Designing a minibinder against a gamma-glutamylcyclotransferase family protein

The surface that the binder covers is a largely helical patch on a gamma-glutamylcyclotransferase family protein from an Aquificota bacterium. Leucine, valine and isoleucine side chains make up much of it, with charged and aromatic residues around its rim.

The target sequence is: MKKKTRSERNYGNGSTPTWKPSEILLFIYGTLLPGERGHHLLLKLQAQPKGPASLDQHCLYLFLPGDYPMAFPGAGKVKGEIWAIPPEALLVLDIYEGVHEGIYERLRLQVETPQGQTEAWVYRATPQAMEDLKDKLRRVSGNDWRTWRRETTF

The starting binder, 67 residues long, is: MNPDLRVKVLVDGSEIEIEVDESKGKVTLYVPESFDPNTNLFDLKEAMVEAFPDPERYTVLVVKVEQ

This is the structural model for those sequences.
């Protein structure tokens, strides 16, 4: 049902969304996931879950010193979720993900959902980070961070 | 190159300079060596939102500077 503002007559006009800023989509696969140590940040950013998703043509790696996953192009499919965020959340997330250290970059990529492909922002390792950190990375089997953590920790 | 905006703000007792470079799509935060951006994330967000309009076009970088 459409809302009428101050209109007195039934104009039949649909309401225009007036308050909702453009929401943007973020694909997450690591510490921001529900149950992981960074998820509280998404809650404080008022992010909203949009369901399971996967990032094709990527593989997942554990960065051992930081105990967090890094996605990078490869012959695999990384499992995760899409969340809707306000655009200004990117300002916080760029800092949280350490973009200034050159480890992660932020790109718009196609991700697969049960409803088909959609575009989402993704934080993934830079090529330079993969080269610089290669001796400290391990493949995350299954490309599924939460499942891997559950199966490899106490 | 020509930064489009520079402002200074006080966050957690530290002077932070915010520099927006539209041509490079960068927002740079110049912070003291002792400053921890991760414990001040939301205060920094508020300062940046006041300074520029389009988060999707920019990447935020943090640079530590000697005081």
């Amino acid at each position: 049902m459409k809302k009428k503002t101050r209109s007195e007559r039934n104009y039949g006009n649909g309401s225009t969304p007036t308050w909702k800023p453009s929401e943007i989509l973020l694909f997450i696969y690591g510490t921001l996931l529900p149950g992981e140590r960074g998820h509280h940040l998404l809650l404080k950013l008022q992010a909203q879950p949009k369901g399971p998703a996967s990032l094709d043509q990527h593989c997942l790696y554990l960065f051992l010193p930081g105990d967090y996953p890094m996605a990078f192009p490869g012959a695999g499919k990384v499992k995760g979720e899409i969340w809707a965020i306000p655009p200004e959340a990117l300002l916080v997330l760029d800092i949280y993900e350490g973009v200034h250290e050159g480890i992660y970059e932020r790109l718009r990529l196609q991700v697969e959902t049960p409803q088909g492909q959609t575009e989402a922002w993704v934080y993934r390792a830079t090529p330079q980070a993969m080269e610089d950190l290669k001796d400290k990375l391990r493949r995350v089997s299954g490309n599924d961070w939460r499942t891997w953590r559950r199966e490899t920790t106490f | 190159m020509n930064p489009d905006l520079r402002v200074k703000v006080l966050v957690d007792g530290s002077e932070i300079e915010i520099e927006v470079d539209e041509s490079k799509g960068k927002v740079t935060l110049y912070v003291p060596e002792s400053f921890d951006p991760n414990t001040n994330l939301f205060d920094l967000k508020e300062a940046m939102v006041e300074a520029f309009p389009d988060p999707e076009r920019y990447t935020v970088l943090v640079v530590k500077v000697e005081q």

All structures here are predictions, and every binding outcome is computed from them rather than measured. Each variant is made from, and compared with, the best design so far, called the parent.

At the start, the binder's first helix lays L41, F42, L44, K45, M48 and V49 across the target's L41, K44, L45, E88, L91, V92 and I95. Both chains have a leucine numbered 41. The following binder loop, carrying P55 and E56, leads into the fourth strand, where V60 hydrogen-bonds through its backbone to target D94, and L61 and V62 meet target H100.

Assuming the binder acquires L41F/L44F/K45R, the complex is predicted to be far less stable. In the parent, binder L41 lies against target L41, V92 and I95, L44 against I95, and K45 against V92. The variant cannot be placed reliably on the target. Three larger side chains may crowd this helical face, but their effects cannot be separated.

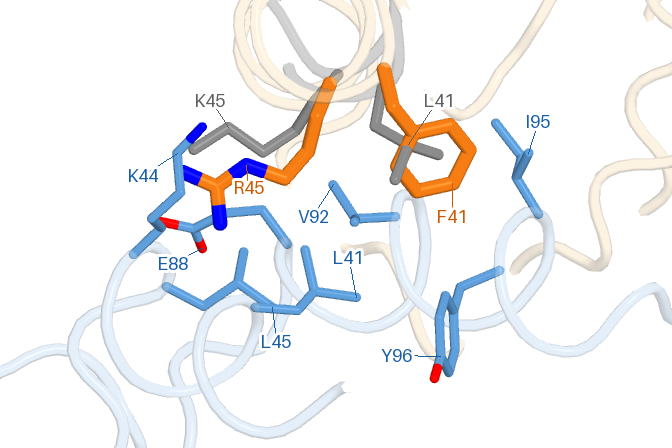
L41F and K45R, overlaid on the parent's pose near target L41, V92 and I95, with old side chains gray, new ones orange and target residues blue. These views use one predicted model apiece and draw its polar contacts as dashes; only those that persist from model to model count as bonds in the text.

With L29W, the binder may well bind much less avidly, according to the prediction. L29, in the binder's third strand, only grazes target I95, and the tryptophan variant has no dependable bound structure. So slight a contact explains little; the large ring may disturb the binder's own packing.

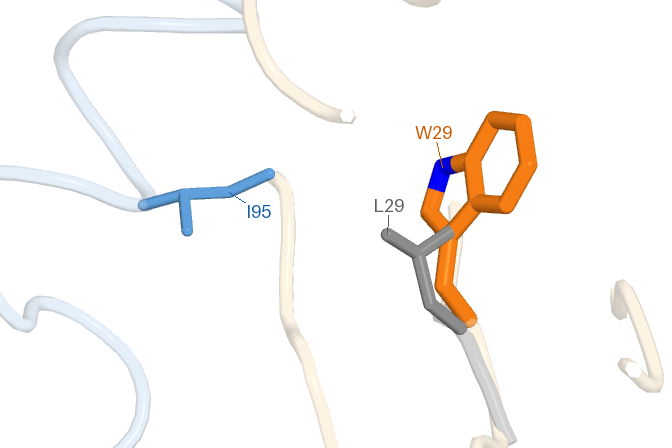
L29W, overlaid on the parent's pose beside target I95.

The L41W/V49I/V60F variant is expected to bind far less strongly. Binder L41 and V60 both lean on target I95, V60 also meets L91 and D94, and V49 rests on E88. No convincing complex emerges. Excess bulk is again plausible, although no single change can be blamed.

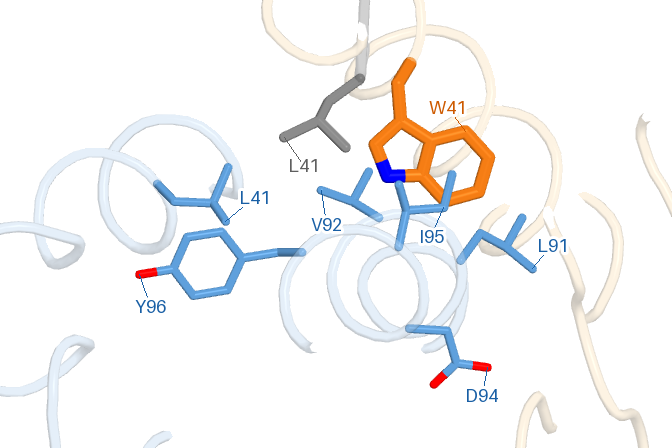
L41W, overlaid on the parent's pose among target L41, V92, I95 and Y96.

P55L is a predicted regression from the parent. The binder's loop proline nestles against target P87, E88 and L91, whereas the leucine variant's position on the target is uncertain. Leucine is longer and restrains the backbone less, so it may fit this spot poorly.

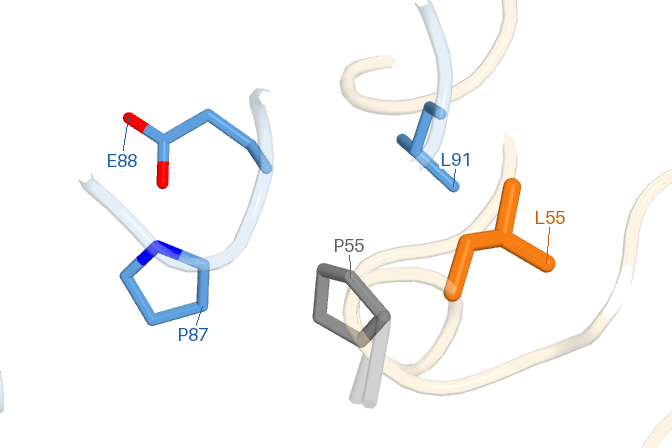
P55L, overlaid on the parent's pose by target P87, E88 and L91.

With L29F/L41N/K45A, the modelled interaction suffers badly. The changes enlarge the binder residue that brushes target I95, put a polar amide against target L41, V92 and I95, and shorten the side chain lying on V92. No trustworthy pose results. Asparagine seems ill suited to such oily surroundings, but it is not tested alone.

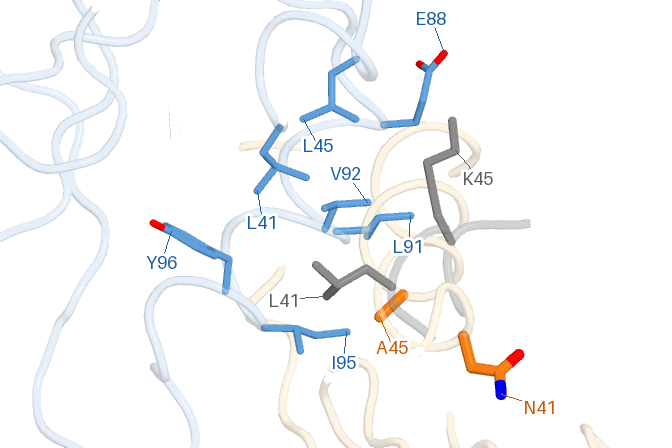
L41N and K45A, overlaid on the parent's pose near target L41, V92 and I95.

Next to the parent, the L41M variant is predicted to bind far better. Methionine keeps the leucine's contacts with target L41, V92 and I95 and also reaches Y96, while binder K45 gains a contact with target L91. An unbranched, flexible, hydrophobic chain can probably follow this surface more closely than leucine does. L41M is carried into the new parent.

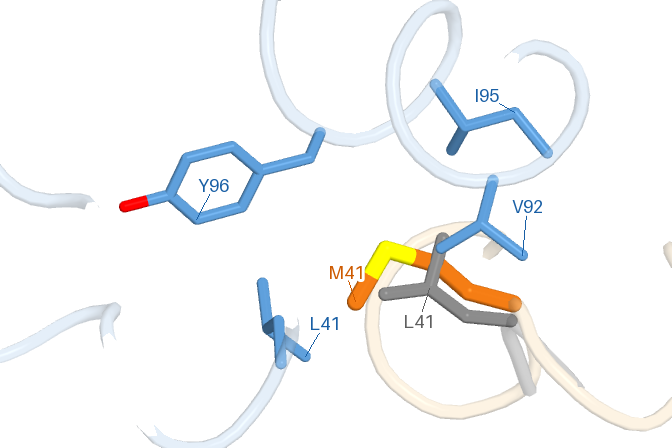
L41M among target L41, V92, I95 and Y96.

Should the binder acquire T59I, the modelled complex becomes less stable. T59, in the binder's fourth strand, rests on target V99. Isoleucine gives up that contact and only skims D94 and R106, and binder V60 loses its contact with target I95. A small polar residue may suit this partly charged rim better.

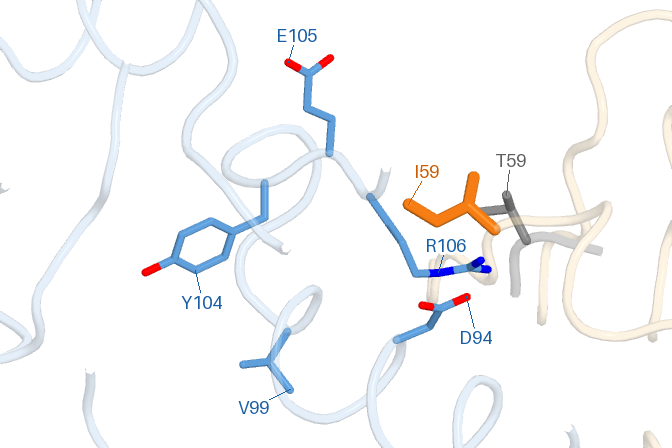
T59I near target D94, V99 and R106.

With E56R, the binder is expected to bind much less avidly. The loop glutamate lies against target I24, L90 and W121, hydrogen-bonds to W121 and forms a salt bridge with R108. Arginine meets only P87 and L90. The binder shifts, its V60 leaving target I95 and its L61 leaving H100. A positive charge is probably unwelcome so near target R108.

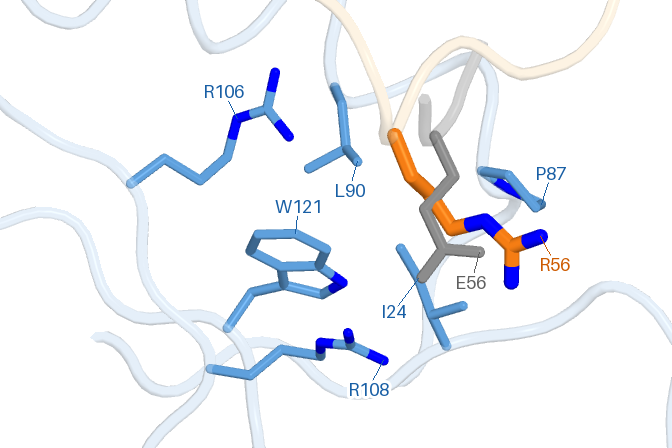
E56R with target I24, P87, L90, R108 and W121.

The M41P/F42N/V49T variant probably binds far less strongly, as modelled. It replaces the binder methionine that reaches target Y96, the phenylalanine spread over target L41, K44, L45 and V92, and a valine only just touching E88 and L91. Its bound structure is not credible. Proline may distort the helix and asparagine removes a broad hydrophobic surface, but their shares are unknown.

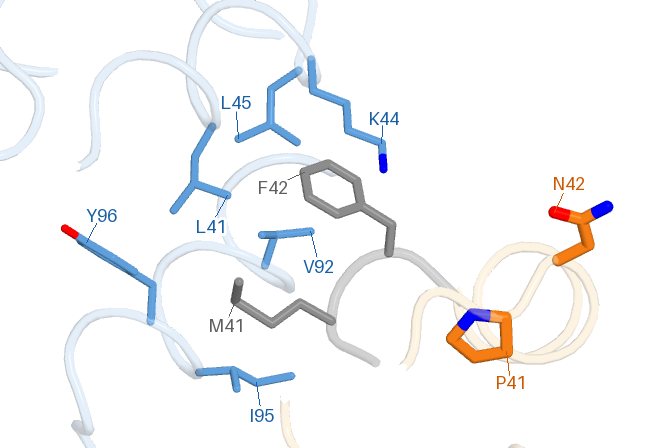
M41P and F42N, overlaid on the parent's pose by target L41, K44, L45, V92 and Y96.

L61E ranks as a step back in predicted binding. The leucine, in the binder's fourth strand, sits against target H100, which glutamate hardly reaches. The new negative charge finds no salt bridge and may be a burden here.

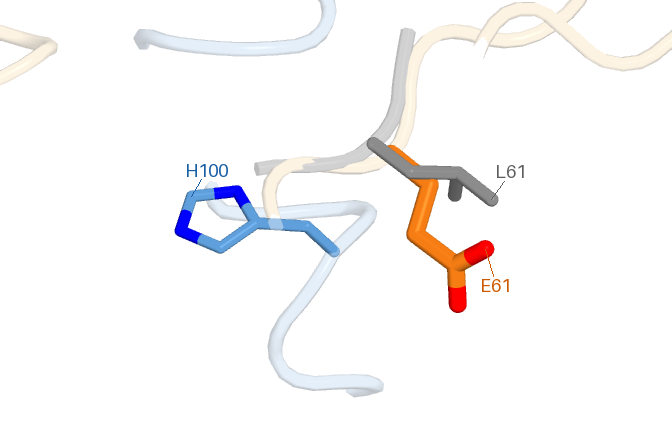
L61E beside target H100.

With T59R, the computed interaction suffers. The binder's threonine touches target V99; arginine instead lies along target R106 and hydrogen-bonds to its backbone. This brings two positive charges close together, which may cost more than the hydrogen bond returns. As with isoleucine, a larger residue does not help.

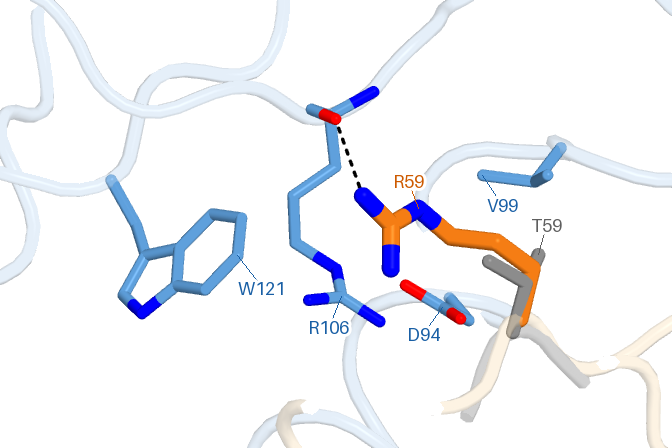
T59R near target V99 and R106.

Compared with the parent, the E56I variant is predicted to bind far worse. Isoleucine can reproduce neither the glutamate's hydrogen bond to target W121 nor its salt bridge to R108, and the complex cannot be modelled with confidence. Despite the neighbouring target I24 and L90, a purely hydrophobic, branched residue appears unsuitable.

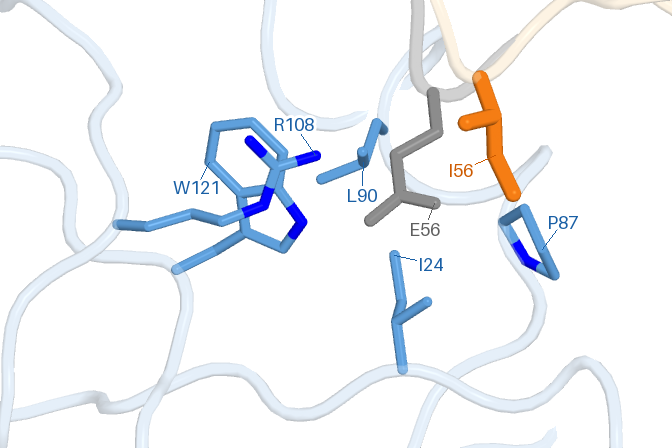
E56I, overlaid on the parent's pose near target I24, L90, R108 and W121.

Assuming the binder acquires V62I, the complex is expected to be more stable. In this parent, the fourth-strand valine falls just short of firm contact with target I95 and H100, and isoleucine settles against both. Its extra carbon probably fills a small gap while keeping the branched shape that strands favor. V62I joins L41M in the parent.

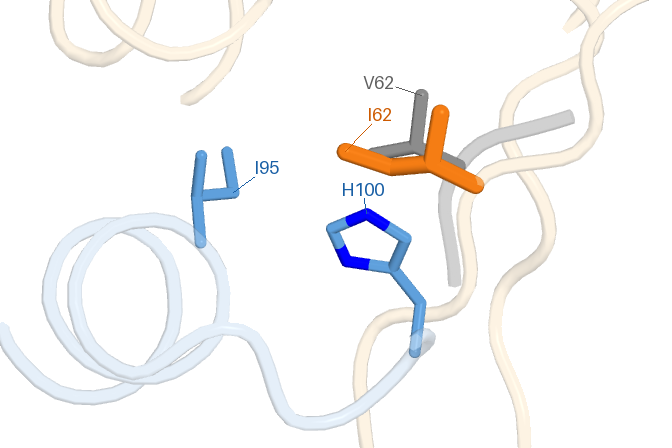
V62I with target I95 and H100.

With T59I, now on the new parent, the binder again binds less avidly in the prediction. This time threonine and isoleucine alike only brush target D94, V99 and R106, so the contacts do not explain the result. The repeat suggests that the lost V99 contact was not the whole reason earlier.

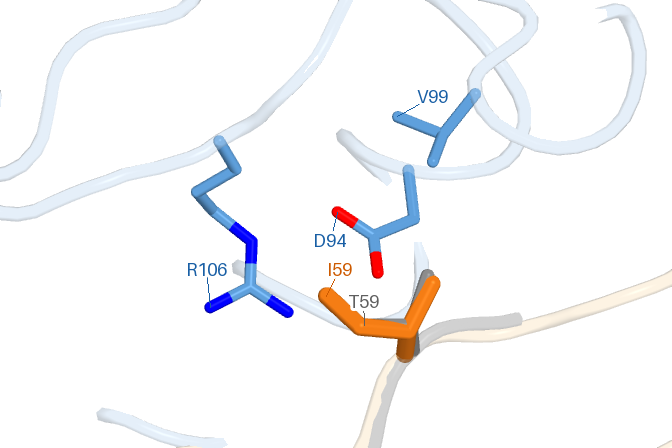
T59I near target D94, V99 and R106.

The P55A/E56Q/L61H variant is expected to bind about as strongly as the parent. Alanine keeps just a trace of the proline's contacts, at target L91. Glutamine meets P87 in place of the glutamate's partners, including R108 and W121, and histidine has no steady contact where leucine met H100. Binder F52 also leaves target L91, and Y58 loses its backbone hydrogen bond to target R106. These losses do not account for the level outcome, but they suggest that none of these contacts is indispensable. The parent is retained.

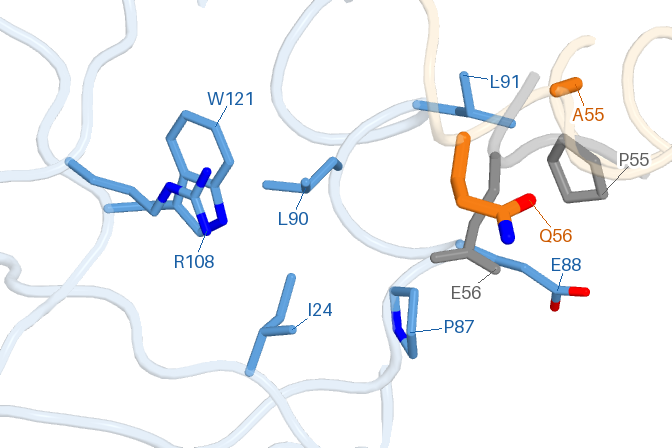
P55A and E56Q near target P87, L91, R108 and W121.

N38Q/K45G/V49A is a predicted improvement on the parent. All three changes lie in the binder's first helix. N38 only skims target I95 and Y96, while the longer glutamine hydrogen-bonds to the backbone of I95. Glycine trades the lysine's packing on target E88, L91 and V92 for light contact with W19, L91 and V92, and alanine stays on E88, as valine did. The binder shifts, and its first strand gains contacts with the target's N-terminal loop: binder V9 meets Y11, and binder L10 meets N10 and forms a backbone hydrogen bond with R9. Smaller side chains may permit this new seating, but the credit belongs to the three changes together, and all are kept.

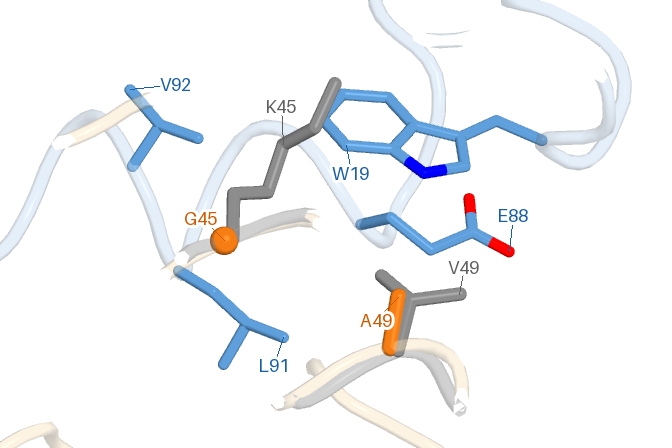
K45G and V49A by target W19, E88, L91 and V92, with the old binder overlaid on the new pose.

The best design overall is therefore N38Q/L41M/K45G/V49A/V62I. It has a confidently modelled interface and is predicted to bind far better than the starting binder.

Its sequence is: MNPDLRVKVLVDGSEIEIEVDESKGKVTLYVPESFDPQTNMFDLGEAMAEAFPDPERYTVLIVKVEQ

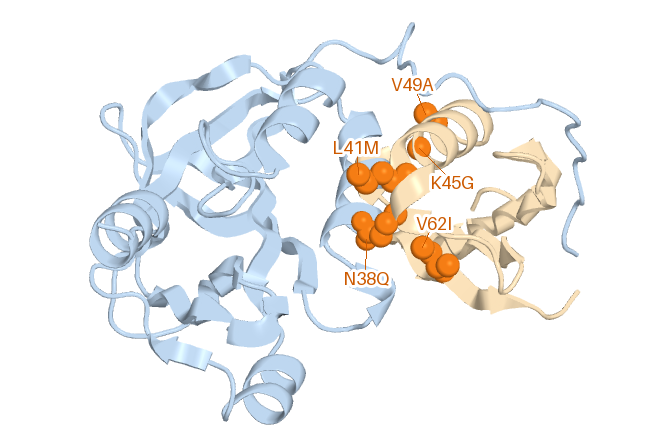
The whole final complex, with the target pale blue, the binder pale orange and the side chains that differ from the start as orange spheres.

On this target, the predictions favor close hydrophobic packing over L41, L91, V92, I95 and Y96. The best-supported choices are a flexible methionine at binder position 41 and an isoleucine at 62, reaching target I95 and H100. Binder F42, L44, M48 and V60 complete the patch, and Q38 with small residues at 45 and 49 is favored as a set. In the final model, the binder's first strand also pairs with the target's backbone between T5 and Y11, and binder E50 links to target R9 and Y11, though these contacts are not tested individually.

At the rim, the predictions favor keeping binder P55, E56, T59 and L61. Alanine at 55, glutamine at 56 and histidine at 61 are tolerated together, and the final model lacks the salt bridge to target R108, so position 56 seems to need a polar, non-positive side chain more than that particular bond. The predictions argue against arginine or isoleucine at binder positions 56 and 59, leucine at 55, glutamate at 61 and tryptophan at 29. Combinations that put aromatic rings, asparagine or proline at binder position 41 are also disfavored.